Editing a minibinder against the purine operon repressor

The target was PurR, the purine operon repressor from Clostridiaceae.

Target sequence: METGKFRRSQRIAAMTSLLGNNPGRLFSLTEFSQQLDTPKSVLSEDISIVKETMKVLAIGEVQSVAGAKGGIRFIPGMSLHRQKEFLEKLAEELRQHHRILPGSYLYYSDLISLPAYVQPMAEILASYMKQSKPQYVVTVETKGIPLAFAVARILDKPFVVARRESLMTEGPTVSVNYVSGSGNGMQRMVLPRRAIEPGSRVVMVDDFMRGGGTAKGMQDLMKEFEAEVTDIGVLMASKSPETKRGGRYTTLLILENAEEETGKVDLYPNPELFQE

Starting binder sequence: SDEEERRAVLREMFEFSLEALREAYSLVRRPPPREDPEDMMDYAIQEYRRLVNLEGLDPKDEEQAREIKRRLLKALIRLLKEKGYEVDESKLDQ

Computed backbone of the complex, before any changes:
Amino acid sequence: METGKFRRSQRIAAMTSLLGNNPGRLFSLTEFSQQLDTPKSVLSEDISIVKETMKVLAIGEVQSVAGAKGGIRFIPGMSLHRQKEFLEKLAEELRQHHRILPGSYLYYSDLISLPAYVQPMAEILASYMKQSKPQYVVTVETKGIPLAFAVARILDKPFVVARRESLMTEGPTVSVNYVSGSGNGMQRMVLPRRAIEPGSRVVMVDDFMRGGGTAKGMQDLMKEFEAEVTDIGVLMASKSPETKRGGRYTTLLILENAEEETGKVDLYPNPELFQE
Amino acid sequence: SDEEERRAVLREMFEFSLEALREAYSLVRRPPPREDPEDMMDYAIQEYRRLVNLEGLDPKDEEQAREIKRRLLKALIRLLKEKGYEVDESKLDQ
């Protein structure tokens, strides 16, 4: 029997659960010491075991942050090999003939509603976004919301959704118009005037990108808040047009072609994701 | 296996829904619909689930399969009309 109320195995199980269920959240050693009725010096040894375990399993990193406001946090993230494996399986699932819609679109809404699919998608996107240290994750309703929220959860940042129309309960709003799809379909993005602090860095997450009109619209909207879109991430982007409005972006999958008549789908993981 | 059975059920649902979507689009008068086909497919799938899972229609029974297809098509046409498209409804009176 080790010191305190809990055995080492119980303390490790508890800390692993708390860290894993709250990605990005910083836990102080004082917080753990109080919850587990265990001295900080003993917990430091337990935490070393948790760190090594996560490293060996290659499912994420347990980080120690020094200083008075420091602590321990878990950052989920697959190895590059596992990311490639996941994206290849995802592409195979999406290539099915019964997913080809009129106009050479693919149906993927069922998959982005499943946490088992959304979590790994979000882990990959978040890994490309965290270096800019964003204060918000932004998206436009509706289909990208599950992915955007999952990214926000991993980054531990506020999640902001622009609507197509104002809600009377939101008070004063800011809006922009943008073109998406067929050209005569002007769309709006609307946020409450105080949704985003001036000077903030934001990352945009969406489900699909064709010409980049939505991304350009979000950048225009963020200018109204004096905010900067530092990264744009999507599940899937069409190959054509090759130059997108809205600038640089990260896509998990590239849709080059979907032929209704033959059932052929040319969909593949973005090869740039695996470059060093 | 359970996973293979689940995928077969999903494929069947998509095939019914996609057939209805393609037929509904073919009935729209020119110009072709500009409505997002993914949103229309979501609607068709939702209706399919209601017919099969809530009302208990059996997609493997020939007569009930025809009823599912008929009701899916009518639901999609109603939605297209609500969005402002003109639809040739002469083929719906069967």

Every structure and every shift in binding described here was a computational prediction, untested by experiment.

The first variant changed the binder's phenylalanine 14 to asparagine, in helix 1, and arginine 34 to glutamine, in helix 2. Phe14 had rested against target His98, Tyr107 and Asp110, while Arg34 only grazed target Ser182 and Asn184. The pair was predicted to destabilize the complex, so the starting design remained the parent, the one on which further edits were made. Asn14 hydrogen-bonded to Asp110 but lost Tyr107, and binder Glu38 lost target Tyr107 and Ser109. Reduced packing may have been the cost, though neither edit was isolated.

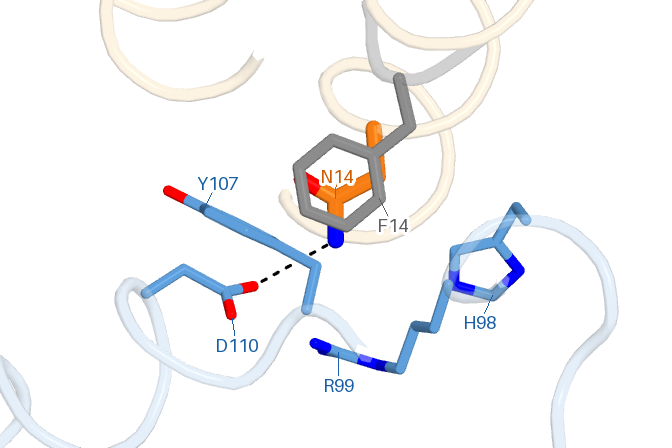
Phenylalanine 14 to asparagine, with the old side chain gray, the new one orange, and target His98, Arg99, Tyr107 and Asp110 blue. Here and below, any dashes link polar atoms that lie close in one sampled model; the description keeps to bonds found in a majority of the models.

Next came phenylalanine 14 to arginine with leucine 18 to lysine. Leu18, a helical turn along from Phe14, shared its contact with target His98 and also touched Leu101. This variant was predicted to destabilize the complex severely and was dropped. No reliable binding arrangement emerged; perhaps two added positive charges suited this partly nonpolar surface poorly.

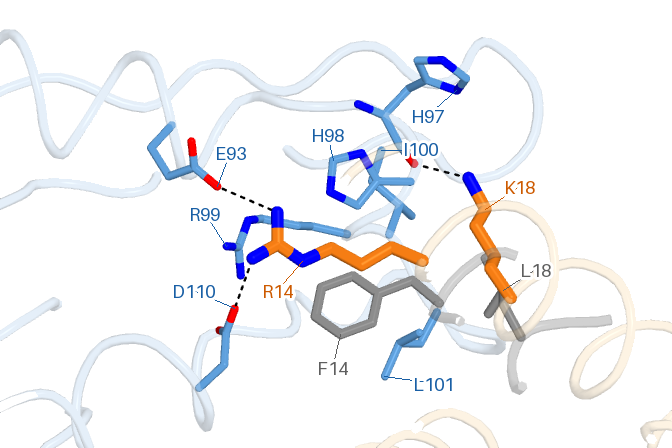
Phenylalanine 14 to arginine and leucine 18 to lysine, near target Glu93, His98, Leu101 and Asp110.

Another pair took phenylalanine 14 to glutamine and leucine 21 to glutamine. Farther along helix 1 from the ring at target His98, Leu21 had lain against Pro102 in a target loop. Strong destabilization was predicted, and the parent stayed. The binder could not be placed with confidence, plausibly because two hydrophobic contacts had turned polar together.

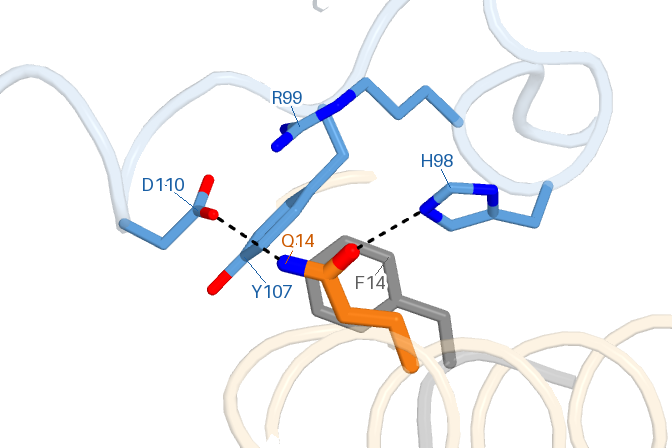
Phenylalanine 14 to glutamine, beside target His98, Arg99, Tyr107 and Asp110.

Phenylalanine 14 to arginine was then tried alone, replacing the ring that met target His98, Tyr107 and Asp110. It was predicted to destabilize the complex and was not kept. Arg14 formed salt bridges with target Glu93 and Asp110 and a hydrogen bond to His98, but sat near the target's positive Arg99. In this parent, repulsion and the cost of stripping water from a charge may have outweighed the new bonds.

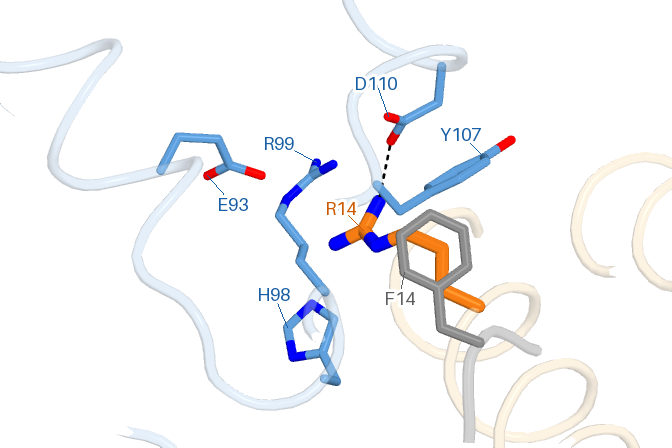
Phenylalanine 14 to arginine, among target Glu93, His98, Arg99, Tyr107 and Asp110.

Arginine 22 to tryptophan altered a helix 1 residue that hydrogen-bonded to the backbone of target Ile100. The prediction was a less stable complex, and the parent stood. Trp22 preserved that bond and added contacts with target Leu101, Pro102 and Glu260, so the contacts did not explain the result.

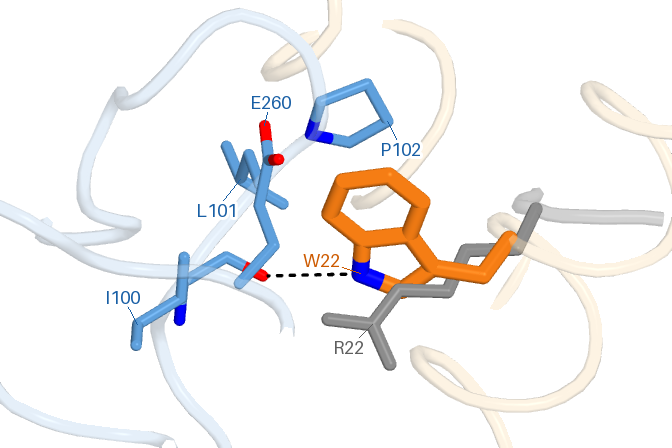
Arginine 22 to tryptophan, with target Ile100, Leu101, Pro102 and Glu260.

The same partner of target Ile100 was edited again, arginine 22 to serine. This was predicted to destabilize the complex, so Arg22 stayed. Ser22 made no lasting contact with the target and was probably too short to reach its backbone.

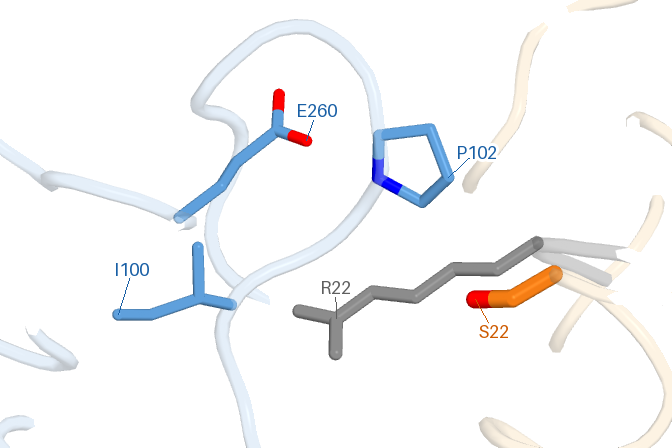
Arginine 22 to serine, with target Ile100, Pro102 and Glu260.

Leucine 18 to phenylalanine put a ring where leucine had met target His98 and Leu101. Predicted to destabilize the complex, it was set aside. Phe18 touched Ile100 and Leu101 but left His98, and binder Arg22 lost its bond to the Ile100 backbone. The larger side chain may have crowded its neighbor out.

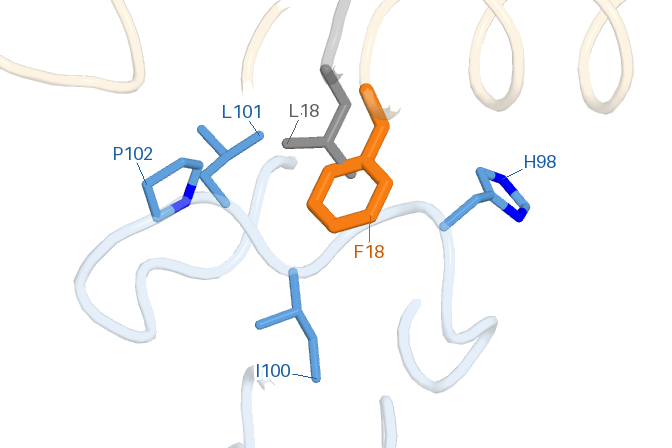
Leucine 18 to phenylalanine, beside target His98, Ile100, Leu101 and Pro102.

Leucine 18 to glutamate and arginine 22 to valine together changed residues that had contacted target His98, Leu101 and Ile100. The complex was predicted to be greatly destabilized, and neither edit was retained. There was no trustworthy model of the contacts, but a charge beside Leu101 and a valine side chain unable to hydrogen-bond could each have contributed.

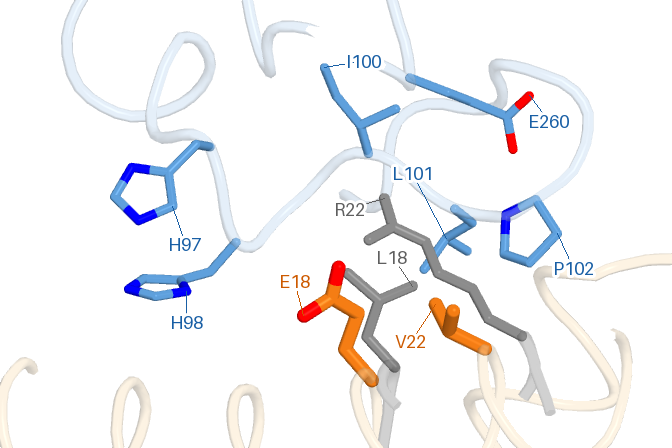
Leucine 18 to glutamate and arginine 22 to valine, near target His98, Ile100, Leu101 and Pro102.

In helix 2, arginine 34 to tyrosine was paired with aspartate 39 to lysine. Arg34 had brushed target Ser182 and Asn184, and Asp39 had formed a salt bridge with target Lys143. A large destabilization was predicted, leaving the parent in place. The binder's position was uncertain. Reversing the charge opposite Lys143 was a plausible cause, although the tyrosine could not be excluded.

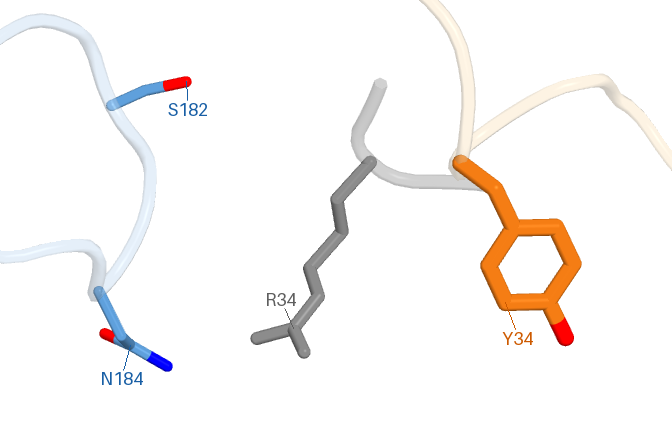
Arginine 34 to tyrosine, with target Ser182 and Asn184.

Leucine 18 to valine shortened the helix 1 side chain lying against target His98 and Leu101. This edit was predicted to stabilize the complex, and the variant became the parent. Val18 touched only His98, binder Glu15 joined it there, and binder Glu38 lost contact with Leu101. A compact nonpolar residue may have let the helix settle more comfortably against His98.

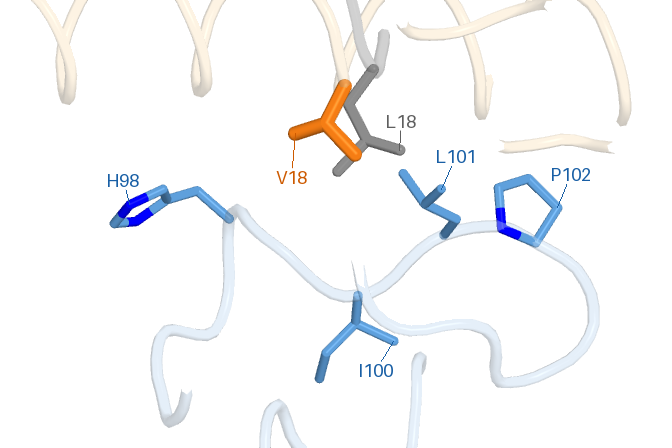
Leucine 18 to valine, beside target His98, Ile100, Leu101 and Pro102.

On the Val18 parent came leucine 21 to arginine and aspartate 42 to serine. Leu21 had touched target Pro102, while Asp42, in helix 2, had hydrogen-bonded to target Tyr107 and paired with Lys143. The edits were predicted to destabilize the complex sharply and were discarded. No dependable arrangement was found, and the loss of either nonpolar packing or the salt bridge might have been responsible.

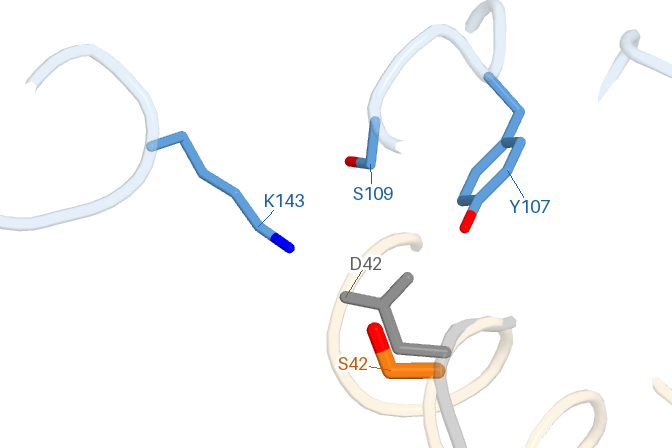
Aspartate 42 to serine, with the variant overlaid on the earlier design's pose near target Tyr107, Ser109 and Lys143.

Phenylalanine 14 to tyrosine added a hydroxyl to the ring facing target His98, Tyr107 and Asp110. The calculation pointed to a destabilized complex, so the parent was unchanged. Tyr14 kept His98 and Tyr107 and hydrogen-bonded to Asp110, while binder Glu38 gained contacts with target Leu101 and the Tyr108 backbone. Nothing in those contacts accounted for the decline.

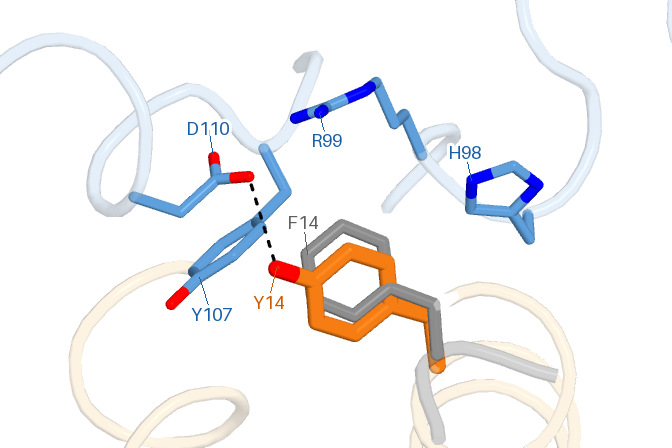
Phenylalanine 14 to tyrosine, among target His98, Arg99, Tyr107 and Asp110.

Leucine 21 to alanine shortened the side chain resting on target Pro102. On its own, this was predicted to destabilize the complex severely, and Leu21 was retained. The binder no longer had a well-defined placement, suggesting that leucine against the proline ring was an anchor that a methyl group could not replace.

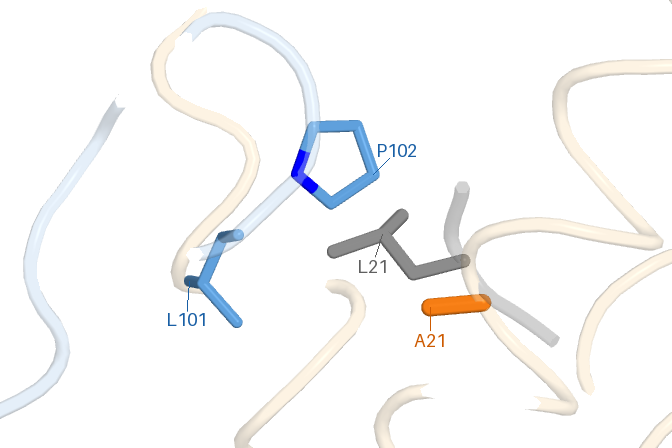
Leucine 21 to alanine, with target Leu101 and Pro102.

Aspartate 42 to phenylalanine replaced the helix 2 partner of target Tyr107 and Lys143. Destabilization was predicted, and the edit went no further. Phe42 found no persistent contact, while binder Glu38 took up a salt bridge with Lys143. That apparently did not make up for the aspartate's polar bonds.

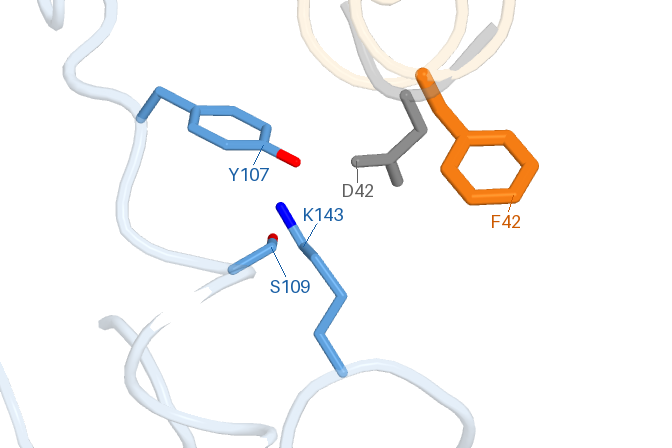
Aspartate 42 to phenylalanine, near target Tyr107, Ser109 and Lys143.

Proline 37 to valine changed a helix 2 residue that had nestled against target Leu101, Pro102 and Tyr105. The variant was predicted to stabilize the complex and became the parent, carrying Val18 and Val37. Val37 touched only Leu101, and binder Glu15 lost target His98. However, binder Arg22 now reached Pro102, and binder Arg34 met Tyr105 and formed a salt bridge with target Asp207. Removing proline's backbone constraint may have repositioned the start of the helix.

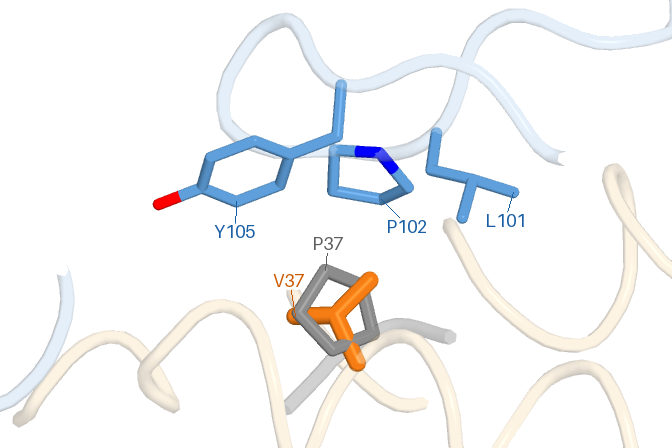
Proline 37 to valine, beside target Leu101, Pro102 and Tyr105.

Phenylalanine 14 to arginine was then combined with glutamate 38 to valine. In this parent, Phe14 touched target His98, Arg99 and Tyr107, and Glu38, in helix 2, lay near the similarly negative target Asp207. Together the edits were predicted to stabilize the complex, and both were kept. Arg14 bridged to target Glu93 and Asp110 and hydrogen-bonded to His98, still close to Arg99; Val38 only skimmed target Leu101, Ser109 and Lys143. Relief of repulsion at Asp207 may have helped. Arg14 alone had been unfavorable earlier, but the parent had since changed, so neither edit could take sole credit.

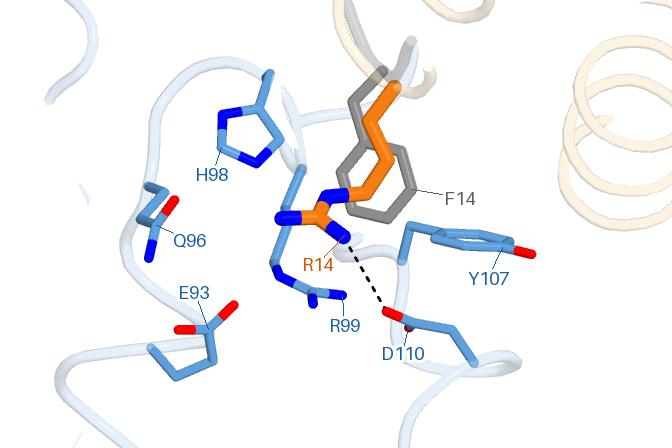
Phenylalanine 14 to arginine, with target Glu93, Gln96, His98, Arg99, Tyr107 and Asp110.

That variant, carrying Arg14, Val18, Val37 and Val38, was the best overall. Its interface was modelled with confidence, and its complex was predicted to be far more stable than the starting one.

Final binder sequence: SDEEERRAVLREMREFSVEALREAYSLVRRPPPREDVVDMMDYAIQEYRRLVNLEGLDPKDEEQAREIKRRLLKALIRLLKEKGYEVDESKLDQ

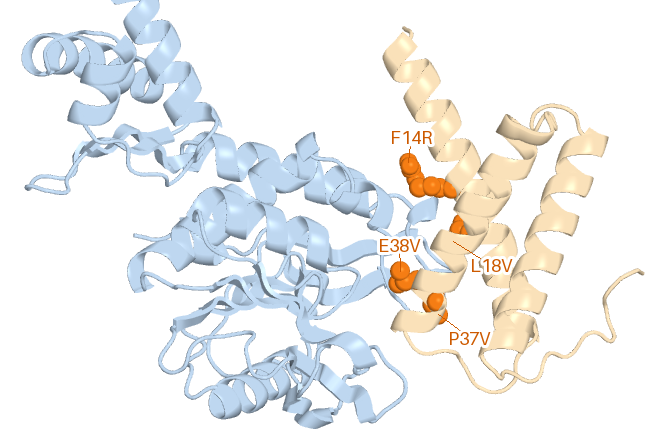
The whole final complex, with the target pale blue, the binder pale orange, and side chains that differ from the start as orange spheres.

So what did this target want from a binder? Along helix 1, the predictions favored well-fitted nonpolar contacts with the target stretch from His98 to Pro102: a compact valine at binder position 18 and a full-sized leucine at 21. Arginine at 22 reached the target backbone and, in the final model, Glu260. Position 14 depended on context. Phenylalanine beat tyrosine and arginine as single edits, yet arginine, paired with target Glu93 and Asp110, belonged to the best combination.

Along helix 2, the predictions favored valine over proline at 37, with Arg34 reaching target Asp207 and, alongside Arg14, an uncharged residue at 38. Aspartates at 39 and 42 complemented target Lys143. Binder Met41 and Ile45 covered target Tyr107, though neither was varied.

The predictions argued against shrinking Leu21, placing a bulky ring at 18, or giving up Arg22 or Asp42. Paired edits that put a charge at 18, a polar residue at 21 or a positive charge at 39 fared especially badly. Extra contacts at the edited residue were no guarantee of a predicted gain: both favorable single edits touched less of the target themselves, while neighboring residues found new partners.